A binder at this site on very short patch repair endonuclease had to meet two kinds of chemistry at once. The target's aromatic F66, W67, F85 and W86 offered broad nonpolar surfaces, while its R9, R17, K89, R92 and R96 brought positive charges that are costly to bury unpaired. All structures and binding outcomes described here came from computer prediction, not from measurement.

Target sequence: MDKISPEARSRNMSKIRGKNTEPEKYIRRLLYHAGFRYRIHYRDLPGKPDVYFSKYRTALFINGCFWHRHLGCRFATTPKSNKEFWESKFARNVERDKAVDEKLLTEGYKVIVIWECTVRQMMRDHDYEKEILAVLIREIRKEPSGHKKHQPVHL

The starting binder, a 92-residue minibinder and the initial working design: NDEETAEEVLLYFNERFKEKGYSFRVVEYAYELALIQVNEYGVAMAVEGGKIYLAAYDRKGNPTDKSYTIDVKDPEEAVQKIIEVYEEMKAQ

Predicted starting complex, target first:
Amino acid sequence: MDKISPEARSRNMSKIRGKNTEPEKYIRRLLYHAGFRYRIHYRDLPGKPDVYFSKYRTALFINGCFWHRHLGCRFATTPKSNKEFWESKFARNVERDKAVDEKLLTEGYKVIVIWECTVRQMMRDHDYEKEILAVLIREIRKEPSGHKKHQPVHL
Amino acid sequence: NDEETAEEVLLYFNERFKEKGYSFRVVEYAYELALIQVNEYGVAMAVEGGKIYLAAYDRKGNPTDKSYTIDVKDPEEAVQKIIEVYEEMKAQ
């Protein structure tokens, strides 16, 4: 395979996601219209959050339900063959997510996770969109706790 | 590293599947892991140690018993295997 620059690779990868970027663009558009300004795909932080709000020291992750293992979600299936291999990959990915969360929280950032299935439901249901957006706005603006009991918010 | 290799494999897949008349998109990715879709069929992909691991899903999104391991140096073999599985399931 040919090697290409990181910038060219990033552009090419964004193109092949196609429809899969619809939830990200949708969420960013909602937050922009709500008055937020942010960085996207911010690579200078642990986990390279999809959206970063510097004013509020808040990292937003838009997680796919399959690899990030959204508990109870119908999209978090397991392949039938080679199950131990795939389960170890799922477990490692969950461990990476936990390590990213802990590092961000230790460094004084807030962490918000919104699941892609939640975003897709917002896209289909305007009342649900309003409910989730209200929670998202509140959590982004929330003052960080001074104690270690702050945890990632999951929507 | 495996993350860069996975990205290179996915870009290769994108070009090759489109050239062959299939739709291709990355449904979800994380590091060296991807969930891809070729037409209506999903495939879970992982890259590790110079190998591409694949697990096929049926058109209803249910897992199947079809899994494969291909050398990253021969990504066209992975493309052909995915097509073979897709055509098998389409014929059923």

What E28Y/E48D did to predicted binding was weaken it greatly. Binder E28, on the first strand, had hydrogen-bonded to the backbone of target F66 and W67. Tyrosine gave up those bonds and bonded to target H68 instead. On the third strand, D48 kept the salt bridge to target K89. The lost backbone bonds were the likelier cause, though the changes were not tested separately.

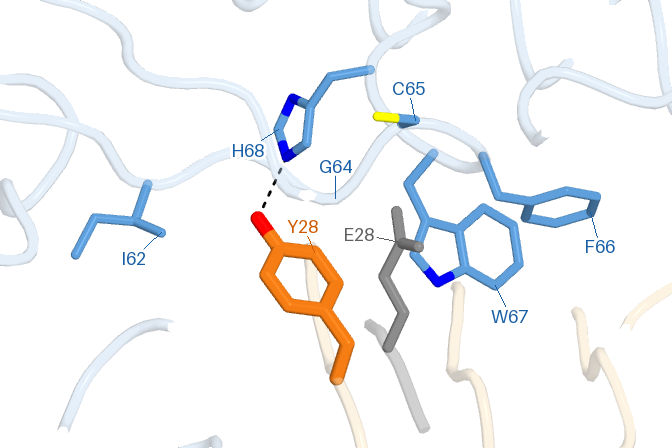
E28Y beside target F66, W67 and H68, with the old side chain in gray, the new one in orange and target residues in blue. The close-ups each come from a single predicted structure, whose polar contacts are dashed; the discussion ignores those that don't recur across predictions.

The computed verdict on A30V was improved binding. Alanine on the binder's first strand had only grazed target W67, H68 and N93, whereas valine rested against the rings of W67 and H68. Its extra methyl groups probably filled spare room, and valine also suits a strand. This variant became the working design.

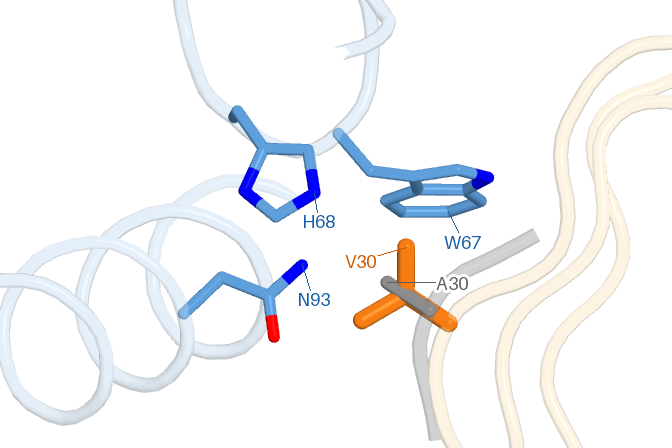
A30V with target W67, H68 and N93.

Introducing E7D/Y31E gave an improvement in predicted binding, and both changes were kept. In the binder's first helix, D7 stayed against target M13 but switched its salt bridge from target R9 to R17. Loop residue Y31 had leaned on target R96; glutamate paired with both R92 and R96 and made a backbone hydrogen bond to R17. Neighboring binder E32 lost its bridges to target K89 and R96. Acids suited this basic surface, but neither change could be credited alone.

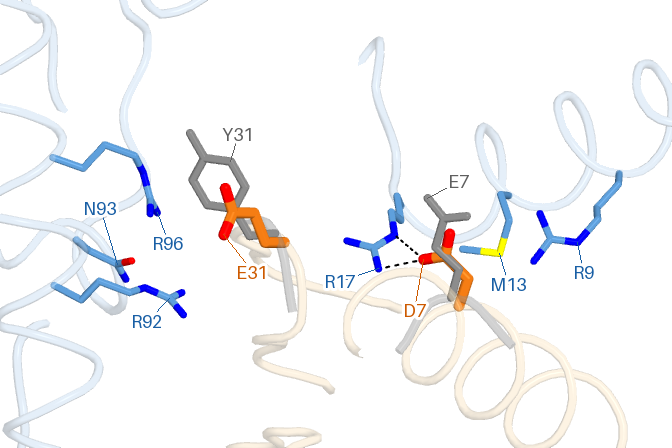
E7D/Y31E among target R9, M13, R17, R92 and R96.

With E31D/T64Q, the modelled binder held the target about as firmly as the working design, which stayed in place. The shorter acid at binder position 31 still reached target R92 and R96, and loop position 64 remained at the fringe of target K80. Elsewhere, binder E32 regained target K89 while binder D65 lost its backbone bond to target S81.

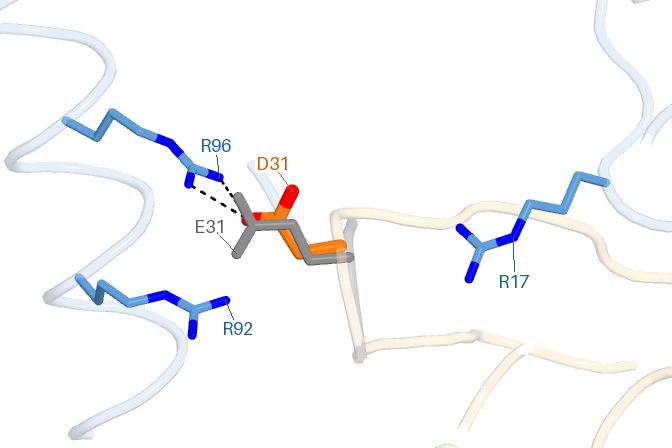
D31 from the E31D change, near target R17, R92 and R96.

Against the working design, V26Y/E48K came out worse in predicted binding and was dropped. Tyrosine on the binder's first strand touched target I16, as valine had. Lysine at 48 replaced a salt bridge to target K89 with two positive charges close together. That repulsion plausibly hurt, although the bulkier tyrosine may have contributed.

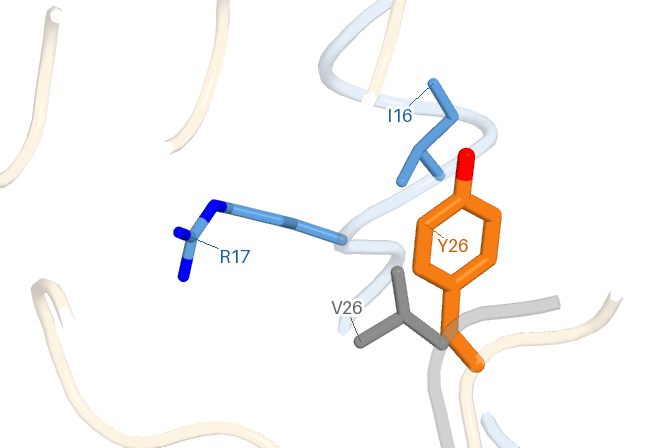
V26Y next to target I16 and R17.

What L33V did to computed binding was weaken it sharply, so leucine stayed. Both side chains lay against target W67 and K89 from the binder's second strand, and the contacts explained little of so large a drop. Valine branches closer to the backbone and may have fitted less well. Binder E31 also lost its bridge to target R92.

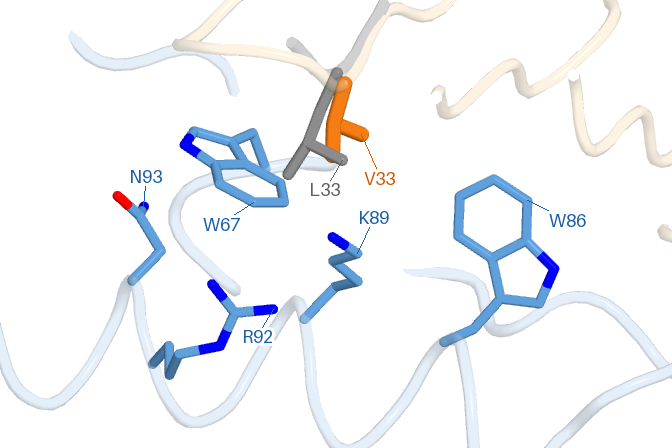
L33V amid target W67, W86, K89, R92 and N93.

The predicted verdict on V26Y/Y29D was greatly reduced binding, and it too was set aside. Binder Y26 reached target I16 and R17, but aspartate at 29, on the same strand, made no lasting contact where tyrosine had lain along R17. Binder E31 and E32 both lost target R92. Aspartate may have been too short to replace the ring, though V26Y had now featured in both of its variants without ever being separated from another change.

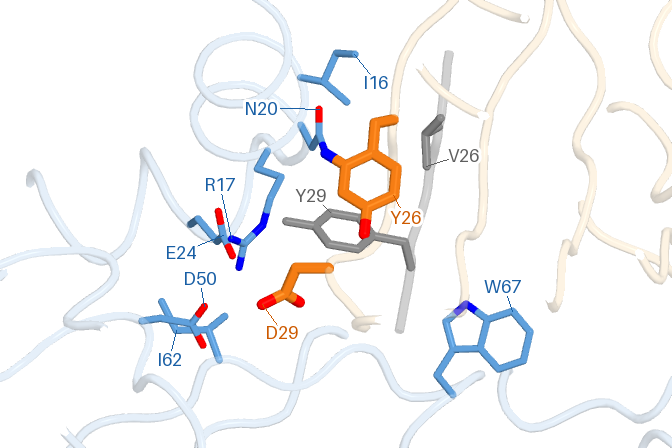
V26Y/Y29D with nearby target residues, including I16, R17 and N20.

Introducing Y29R/M45F brought a gain in modelled binding, making it the new working design. Binder R29 kept the contact with target R17 and added a hydrogen bond to the backbone of target I16, a job suited to a long side chain with a polar tip. Position 45, on the third strand, only skimmed target W67 and W86 before and after. The contacts pointed to arginine, but phenylalanine could have helped through the binder's own packing.

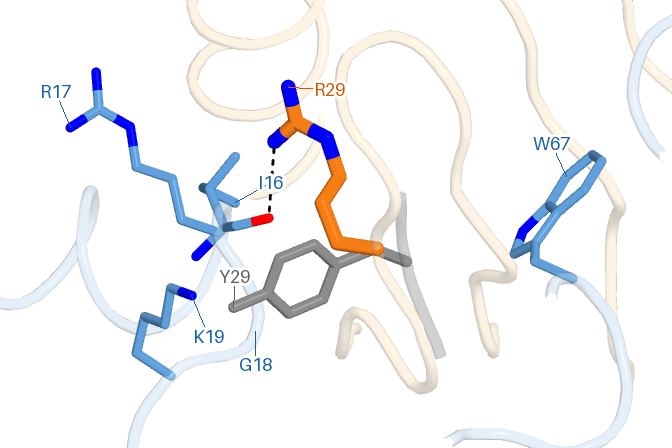
Y29R alongside target I16, R17, G18 and K19.

With E15F, the binder was predicted to hold the target about as firmly, and the change was not kept. This first-helix position exchanged a hydrogen bond to target N12 for nonpolar contact with target I4. Binder L11 moved from target M13 and I16 toward R9, so gains and losses may have cancelled.

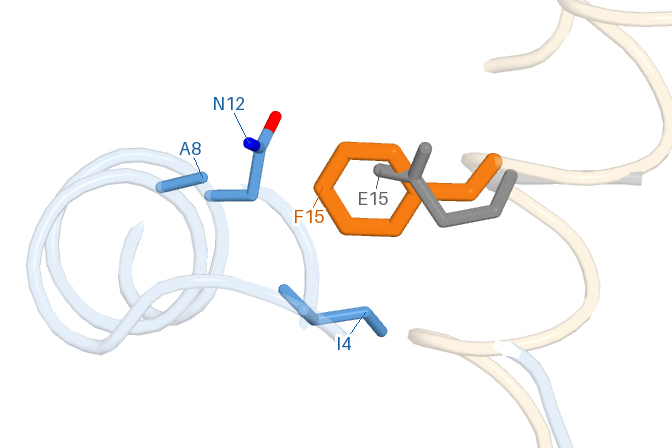
E15F near target I4, A8 and N12.

Compared with the working design, L10K/E32Q was far worse in computed binding and was discarded. Lysine in the binder's first helix largely gave up leucine's hydrophobic contact with target I16, and neutral glutamine in the loop lost the salt bridge to target R92. The binder settled in a different position, with its R29 leaving target I16 and R17. Either change could have prompted the move.

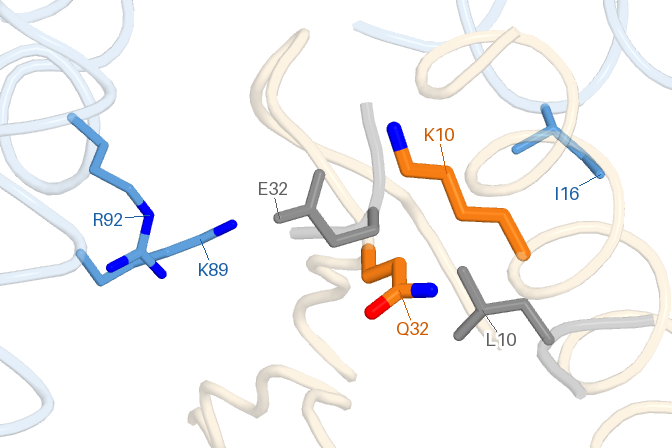
L10K/E32Q with target I16, K89 and R92.

What L11V/E28K did to predicted binding was weaken it, leaving the working design unchanged. Valine in the binder's first helix kept target M13 and I16 but lost N12. Binder K28 found a salt bridge to target E116, yet forfeited the backbone bonds to target F66 and W67. Like tyrosine earlier, it probably could not replace a carboxylate accepting those bonds, although L11V may have shared the cost.

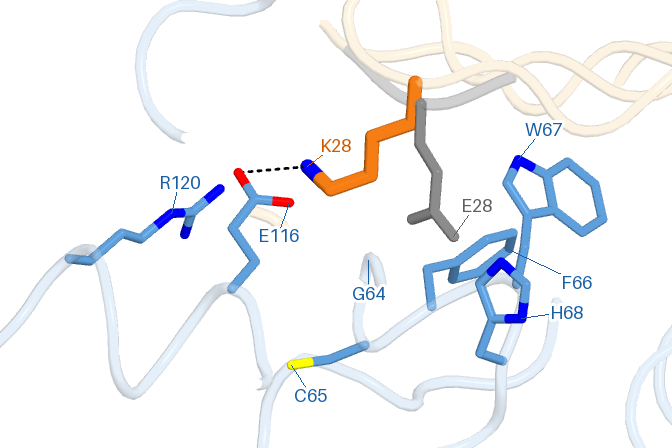
E28K beside target G64, F66, W67 and E116.

The modelled verdict on L54W was essentially unchanged binding, and leucine was retained. Either side chain on the binder's fourth strand made only marginal contact with target W86, so the larger ring added no useful interface.

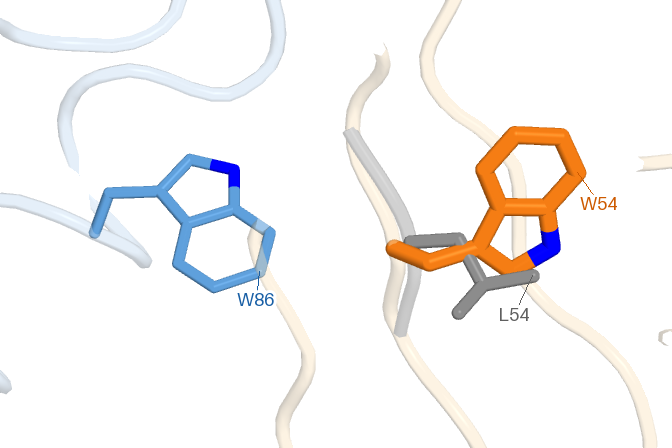
L54W and target W86.

Introducing F24V/A46W led to a steep decline in predicted binding, and neither change was carried forward. Binder A46, on the third strand, had sat against target F85 and W86. Tryptophan also reached target K89, but binder E48 lost target F85 and binder E31 lost target R92, suggesting crowding. Position 24 had no persistent target contact in either form, though shrinking it could have loosened the binder's fold.

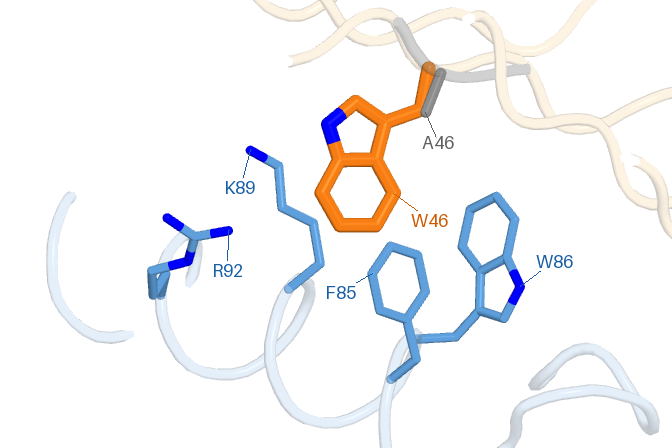
A46W with target F85, W86, K89 and R92.

With E31G/L33N, the computed hold on the target was about as firm, and the working design stood. Glycine removed binder position 31's bridges to target R92 and R96. Binder N33 kept contact with target W67 and K89 and hydrogen-bonded to K89, as did the backbone of binder V47, perhaps offsetting the loss. Asparagine branches at the same carbon as leucine, which might explain why it was tolerated here when valine had not been.

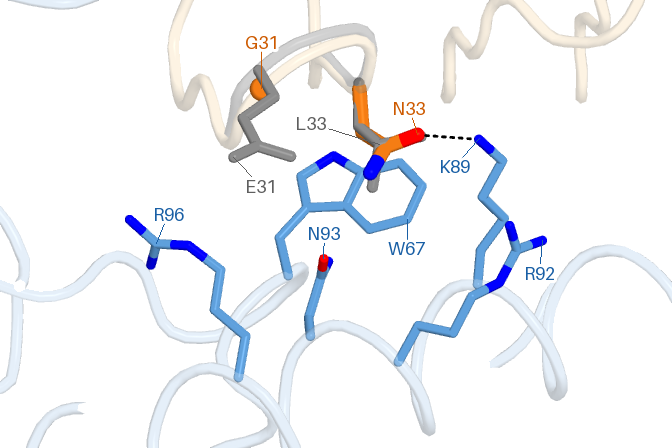
E31G/L33N among target W67, K89, R92, N93 and R96.

Set against the working design, E31G/D65K was roughly equivalent in predicted binding and was not adopted. Binder loop residue K65 kept the backbone bond to target S81 and added contact with target K80. Position 31 again lost its salt bridges with no net penalty, suggesting that they were dispensable or easily compensated.

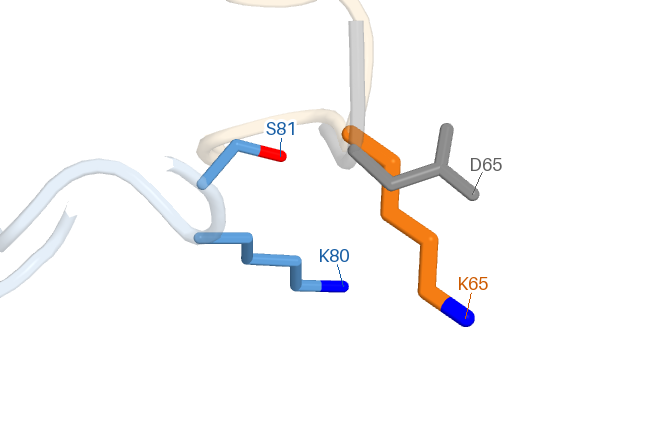
D65K next to target K80 and S81.

The best design overall carried E7D/Y29R/A30V/Y31E/M45F. It was predicted to bind far better than the start, with a confidently modelled interface.

Final sequence: NDEETADEVLLYFNERFKEKGYSFRVVERVEELALIQVNEYGVAFAVEGGKIYLAAYDRKGNPTDKSYTIDVKDPEEAVQKIIEVYEEMKAQ

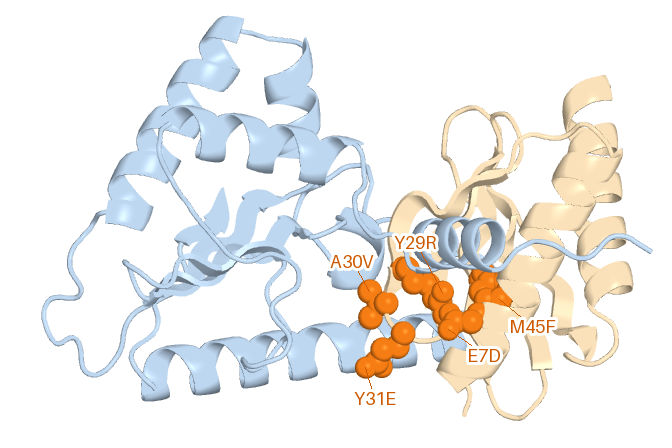
The final complex, with the target in pale blue, the binder in pale orange and side chains differing from the start as orange spheres.

The predictions favored a close fit to the target's aromatic residues, anchored by hydrogen bonds to its backbone. On the binder, that meant E28 bonding to target F66 and W67, V30 against target W67 and H68, and leucine rather than valine at 33. Small A44, A46 and A55 lay against target W86, joined by Y53, while L10, L11 and V26 covered target I16. The clearest single gain was valine at 30.

Around that core, the predictions favored a long side chain such as arginine at binder position 29, with acids at 7, 32 and 48 facing target R17, R92 and K89. Binder positions 15, 31, 54, 64 and 65 were more forgiving. Changes to avoid, mostly judged from paired variants, were replacing E28, adding bulk at 26 or 46, putting aspartate at 29, neutralizing E32, and placing lysine at 10 or 48.